Side-chain substitutions in a minibinder against a Cereibacter Hint domain

A binder at this site must cover nonpolar side chains while also accommodating charged groups and exposed backbone, which are costly to take out of water without a partner. The surface, made of strands and loops, belongs to a Hedgehog/Intein (Hint) domain-containing protein from Cereibacter, and the binder has 72 residues.

Target sequence: MSEISPTGLGLRHSLSLTAGTPVLTLAGIRPAEGIRPGDRLVARSGAVAVLAAEMTTLPQTEMVAIGASTLAHGQPDETLLVPADQPLLLRGARAELLYGQSPVVLPARRLVDGQLTRLLPMEDVDLVTLTFAAPAAIYASELHPVTRPEPLALAV

Starting binder: RRRLFFDPAEDLLDAYKQEGKDVEDLAETIAELNSQEFDDEEEAREAMRKAAAELSPSDRKALEALEEMIFQ

The predicted pose of the binder on its target:
């Protein structure tokens, strides 16, 4: 159930992952669809509790296919699929080189380069949306997804 | 695969501390591993597995999850 706190203004913070995406939790690695409310995830600033976990199937959506590292793998079937508008944290030398700063948060579509990272329209995509009480950046596979604010549906 | 994003080890330790877990042994093990340089992934994974064998079952599980996240 949604809740309102003195410091919260009816906002929730959510992110979306393709079903099957491995996520780092305090109980180990779990696929996104295996995460339940109350689970504790590893985030940038500590443990974060999942308030809601909902799976939906989108009939059509844009996905970013991030190819497995060409230095280590190169198999197309190991491609990571991320919703194109899902914010991701980028840091380190790559962020400095490409964007002149580190860290930076960008939607996945900004990583498209036309080669290993491509924008693909897809159908019937199963997404898991995780909801948190505060902003969070979690670990999902090789990615660092970041929440976005969403208005909380108020029962009052 | 080489990191594109933030190293999860520090965040994992901070998450455990926030939950009230005693992380002294796990943190010392991670610090020891971070002080080493490895020639390749296989050598690094072997070092992590050897270190995990000396940890409590819950700490071992945590280090194994880090191995999976780092070397996926």

At the start, binder helix 1 runs past target L26, R40, V42 to A47 and Y139, while helix 4 rests on target L24, I29, Y139 and S141. All structures and outcomes described here are predictions from models, with no experimental test behind them. Substitutions are always in the binder, and each mutant is built on and compared with the current lead, initially the starting design.

Q72→H ranks about the same as the starting design, which remains the lead. The terminal glutamine only grazes target S141 and E142, whereas histidine lies against E142 and hydrogen-bonds to it. A bond at a chain end may gain little over bonding to water.

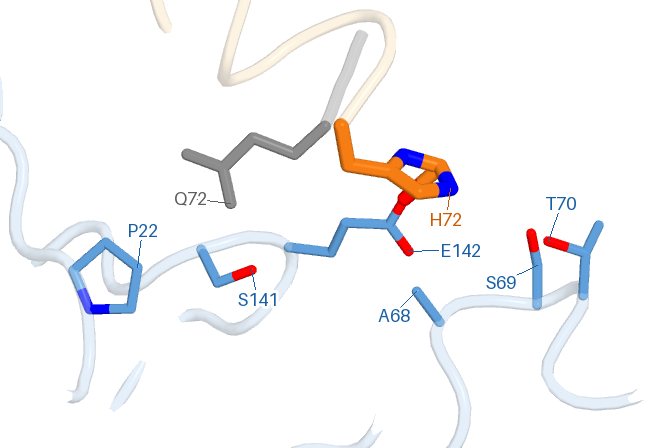
Q72→H near target S141 and E142, with the old side chain gray, the new one orange and target residues blue. Only one of the repeated predictions is pictured each time, with dashes for its possible hydrogen bonds; the text counts only contacts that most of the models share.

P8→N/M69→K ranks far lower and is dropped. Binder P8 in helix 1 lay on target Y139, and M69 in helix 4 covered target L24, I29, Y139 and S141; the mutant has no reliable placement. Putting an amide and a charge against this largely nonpolar patch is a plausible cause, although their effects cannot be separated.

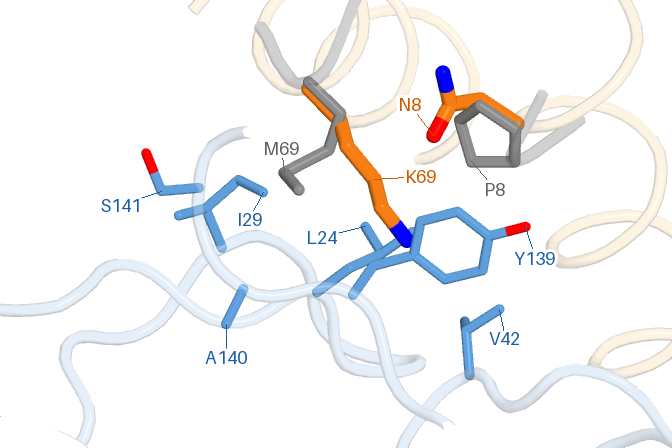
P8→N/M69→K laid onto the earlier pose, near target L24, I29, V42 and Y139.

R2→E/P8→V ranks higher and becomes the current lead. Loop position 2 has no lasting target contact with either side chain. Valine keeps proline's contact with target Y139, and binder Q72 now settles against target S141. Valine offers a compact nonpolar surface to the aromatic ring, but the charge reversal at position 2 may also contribute.

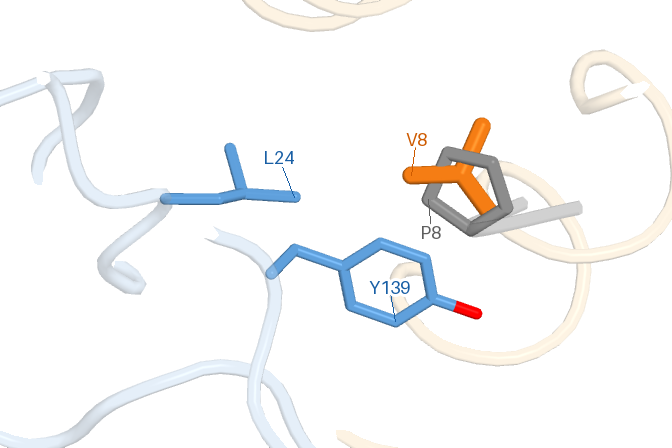
P8→V beside target L24 and Y139.

With D59→E, predicted binding is weaker, and aspartate is retained. Neither acid at this helix 4 position makes a persistent contact with the target, although binder A15 gains one with target V42. The contacts do not explain the decline.

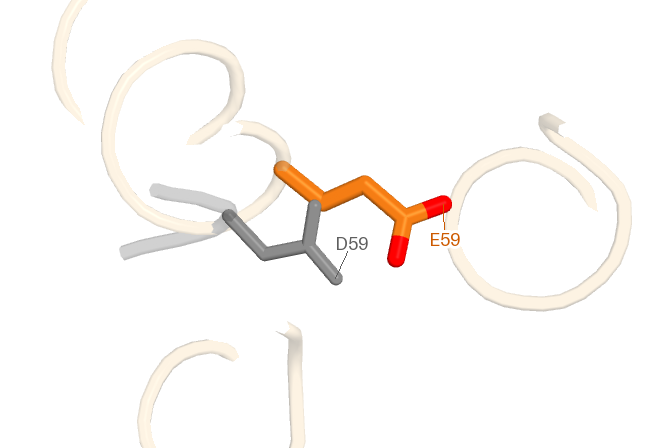
D59→E, with no target residue close enough to be drawn.

E68→R/Q72→G ranks worse, leaving the lead unchanged. Arginine rests on target I29 as glutamate did, presumably through its aliphatic stem. Glycine gives up the packing and hydrogen bond that Q72 makes with target S141 in this lead, and only brushes E142. Either that loss or the reversed charge could be responsible.

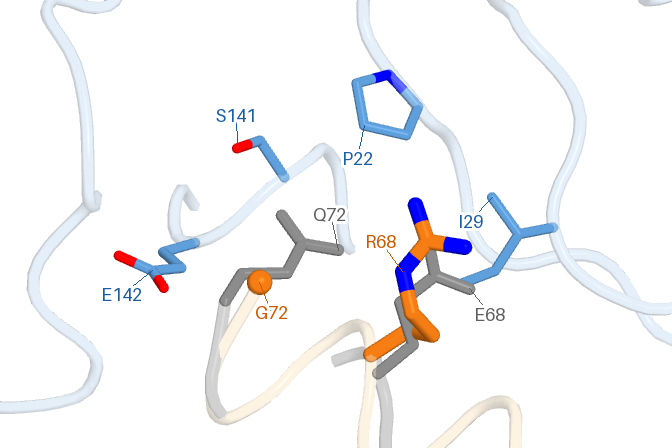
E68→R/Q72→G near target P22, I29, S141 and E142.

Y16→W ranks lower and is not kept. In helix 1, tyrosine lies against target L26 and hydrogen-bonds to its backbone. Tryptophan loses the bond and scarcely reaches the leucine, which suggests that the geometry of the phenol matters more here than ring size.

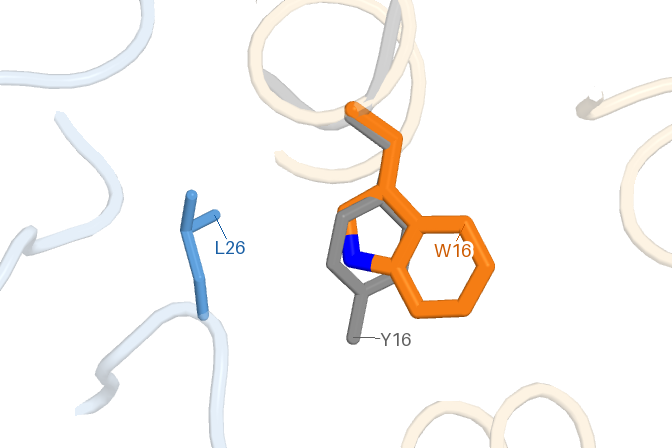
Y16→W next to target L26.

L4→N/E19→F/Q72→N ranks far worse and is discarded. In the lead, binder loop residue L4 touches target H144, and Q72 bonds to target S141. Binder E19 in helix 1 lies on target L26, R40 and A47, forming a salt bridge with R40. No dependable bound arrangement emerges for the mutant. Phenylalanine cannot pair with the arginine's charge, a likely penalty, though the other substitutions may share the blame.

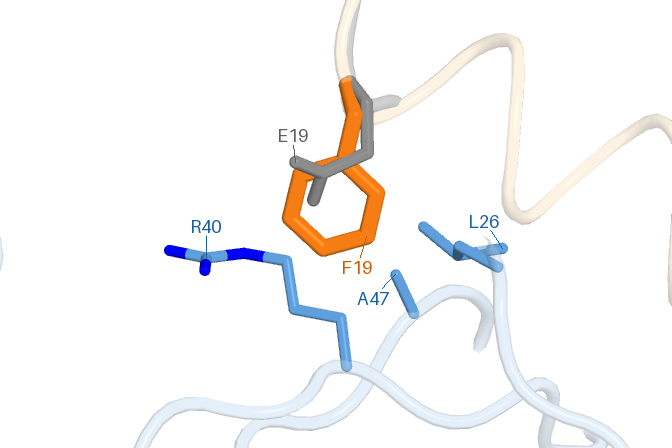
E19→F laid onto the earlier pose, beside target L26, R40 and A47.

For F6→G/A9→G/M69→Y, predicted binding is stronger, and all three substitutions enter the lead. Positions 6 and 9 stay free of steady target contact. Tyrosine at 69 keeps methionine's contacts with target I29, Y139 and S141, gives up L24, and hydrogen-bonds to the S141 backbone. Binder D7 and D11 gain salt bridges to target R44, while binder A65 leaves target I29 and Q72 loses its bond to S141. The gain could come from the new ring, from the glycines letting the start of helix 1 adjust, or from both.

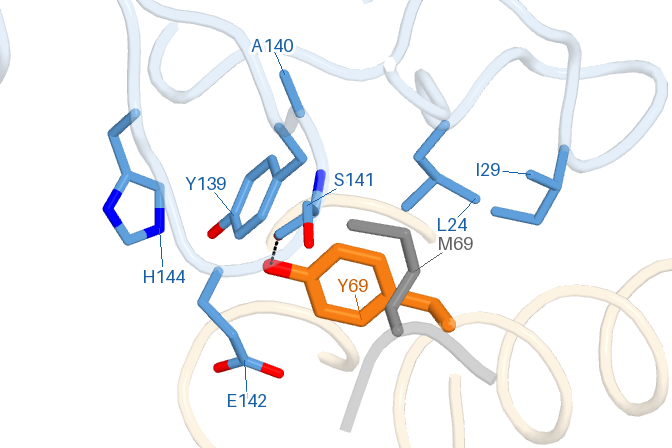
M69→Y among target L24, I29, Y139 and S141.

Q72→M leaves the ranking essentially unchanged, so glutamine stays. The side chain moves from target S141 to the nonpolar P22 and I29. As with histidine, new contacts at the terminus appear to count for little.

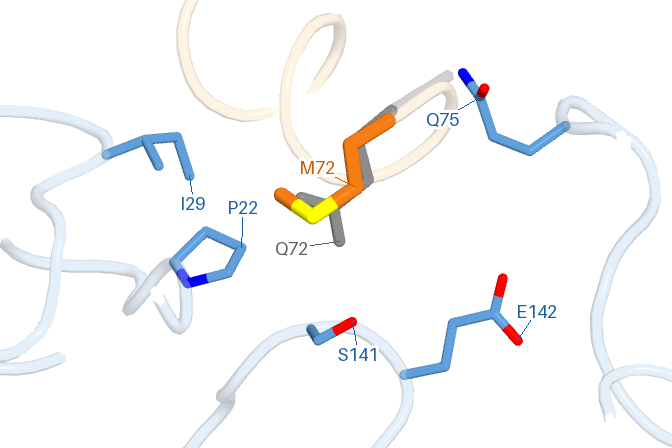
Q72→M near target P22, I29 and S141.

D7→Q/Y16→F/Y69→S ranks much lower and is set aside. At the start of helix 1, D7 formed salt bridges with target R44 and R91; neutral glutamine merely rests on R91, and the bridge from binder D11 to R44 also disappears. Phenylalanine still lies on target L26 but lacks the hydroxyl that bonded to its backbone. Serine only skims target L24 and S141, giving up tyrosine's packing and hydrogen bond. Any of these losses could contribute.

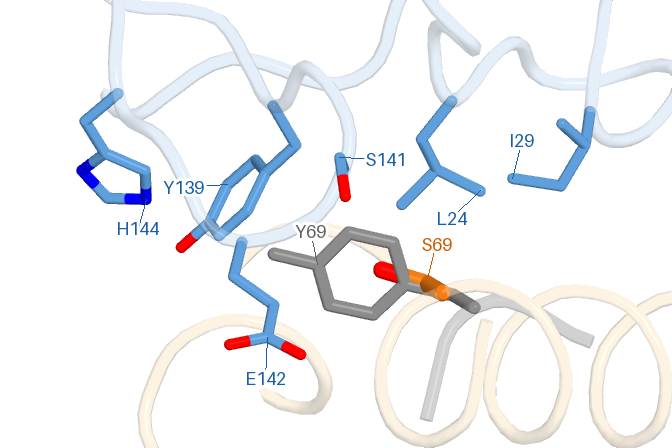
Y69→S near target L24, I29, Y139 and S141.

With D7→W/D11→Q/E19→L, predicted binding is far weaker, and the lead stands. These helix 1 acids paired with target arginines: D7 with R44 and R91, D11 with R44, and E19 with R40. D11 also lay against target Y139 and hydrogen-bonded to it. The mutant cannot be placed with confidence, consistent with a collective need for negative charge along this helix.

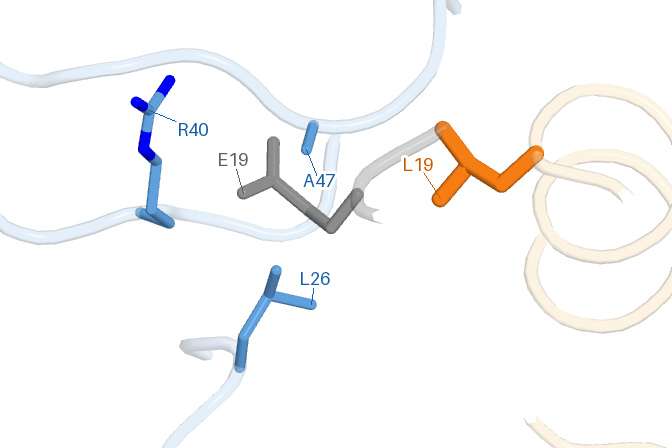
E19→L laid onto the earlier pose, beside target L26, R40 and A47.

A15→G/Y69→G ranks far lower and is not adopted. Binder A15 in helix 1 sat against target L26, G46 and A47, which glycine hardly touches. At 69, only a faint contact with target S141 survives. The binder shifts, and its E19 comes away from target A47. Stripping side chains from both helices probably leaves too little surface to hold the original position.

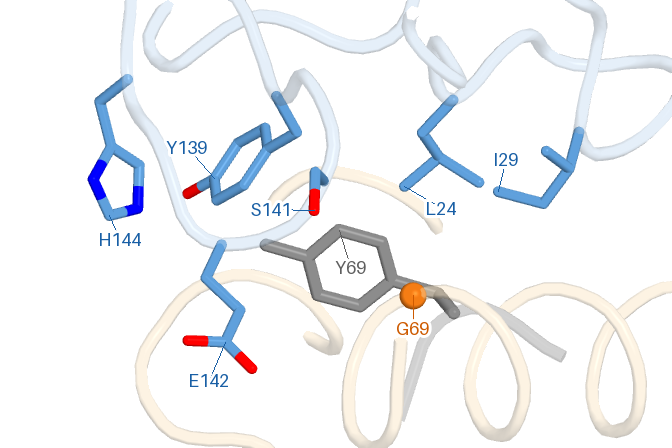
Y69→G near target L24, I29, Y139 and S141.

Y69→W ranks better and takes over as the current lead. Tryptophan forgoes the hydrogen bond to the target S141 backbone but retains I29, Y139 and S141 and spreads onto P22, V23, L24 and A140. This lone substitution suggests that broad coverage of the patch by the indole is worth more than tyrosine's bond.

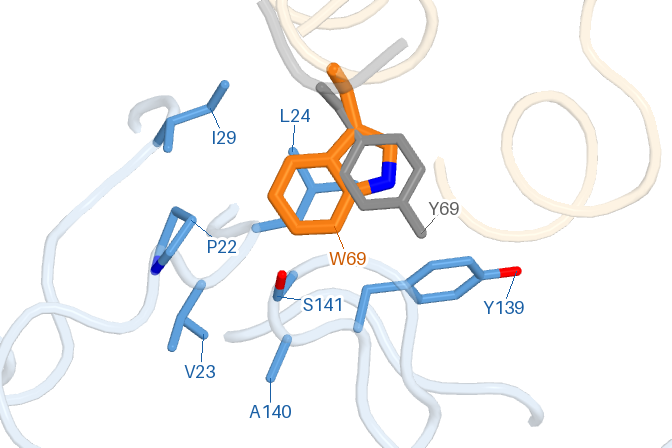
Y69→W against target P22, V23, L24, I29, Y139, A140 and S141.

V8→L ranks worse, so valine remains. Leucine keeps the contact with target Y139 and adds L24, so lost contacts do not account for the result. Binder W69 already covers both residues, and the longer side chain may crowd that space.

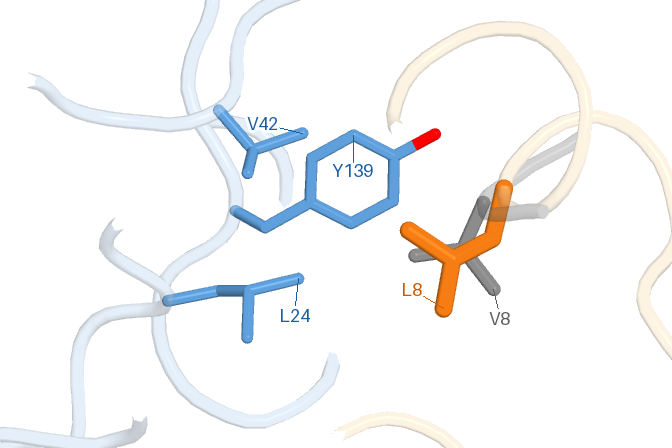
V8→L near target L24, V42 and Y139.

A15→G ranks level with the lead, which keeps alanine. Glycine only grazes target L26 and A47 and loses G46, while binder D7 no longer packs against target R91, nor E19 against A47. The methyl group thus seems dispensable here. By inference, the earlier A15→G/Y69→G decline owed more to position 69, although the backgrounds differ.

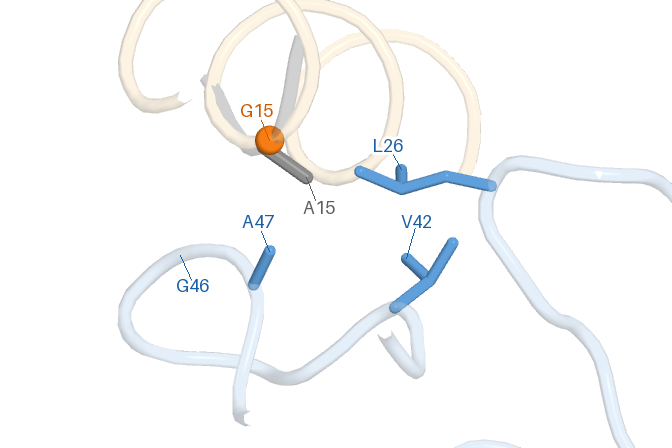
A15→G near target L26, V42, G46 and A47.

D7→N/L12→G/E68→I ranks much worse and is dropped. In the lead, binder D7 bridges target R44 and R91, L12 lightly touches target V42, and E68 lies on target I29. The mutant's position is uncertain. Asparagine removes a charge and glycine may destabilize helix 1, but no substitution is tested alone.

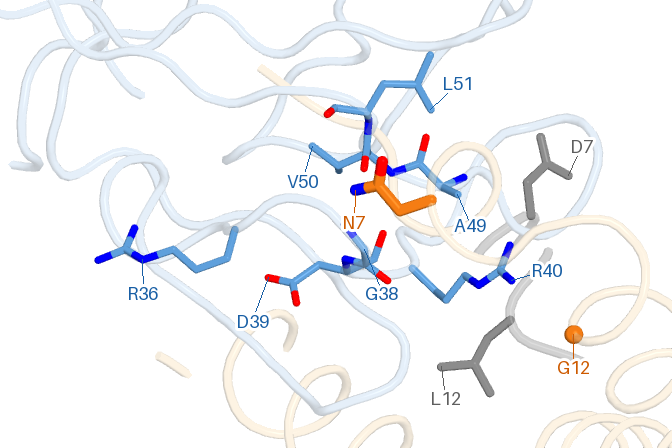
D7→N/L12→G laid onto the earlier pose, with target R36, D39, R40 and V50 among the residues drawn.

For A15→M/E68→Q/W69→Y, predicted binding is much weaker, and the lead is unchanged. Binder A15 fitted against target L26, G46 and A47, E68 against I29, and W69 across the patch around L24 and Y139; the mutant yields no trustworthy complex. Tyrosine at 69 supported a defined interface earlier, so the other substitutions probably contribute, perhaps because methionine is too large for the alanine's space.

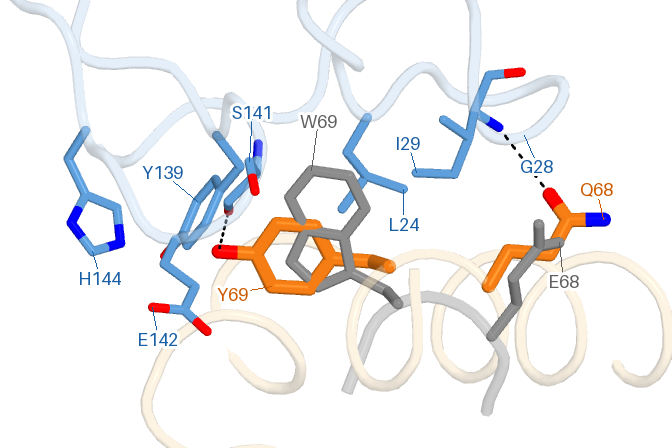
E68→Q/W69→Y near target L24, I29, Y139 and S141.

The best design overall is the lead established by Y69→W, which carries R2→E/F6→G/P8→V/A9→G/M69→W relative to the start. It ranks far higher than the starting design, and its interface is predicted with confidence.

Final binder: RERLFGDVGEDLLDAYKQEGKDVEDLAETIAELNSQEFDDEEEAREAMRKAAAELSPSDRKALEALEEWIFQ

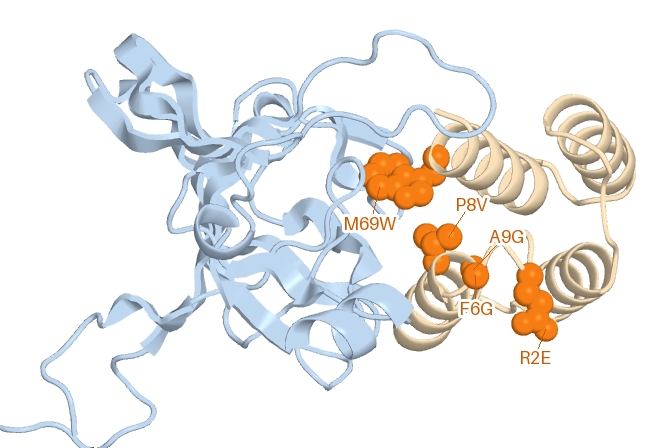
The final complex, with the target pale blue, the binder pale orange and side chains that differ from the start as orange spheres.

The predictions favor a large aromatic side chain at binder position 69, preferably tryptophan, covering target P22 to L24, I29 and Y139 to S141, with E68 alongside on I29. In helix 1 they favor compact valine at 8 against target Y139, a small residue at 15, and tyrosine at 16 for both packing and backbone bonding at target L26. Binder Q18 also bonds to the target A47 backbone, though it is never varied. Acids at 7, 11 and 19 complement target R44, R91 and R40, while position 72 tolerates histidine or methionine.

The predictions disfavor leucine at 8, tryptophan at 16 and, for unclear reasons, glutamate at 59. On the less direct evidence of combined substitutions, they also argue against removing the helix 1 acids, enlarging position 15, or placing a small or charged residue at 69.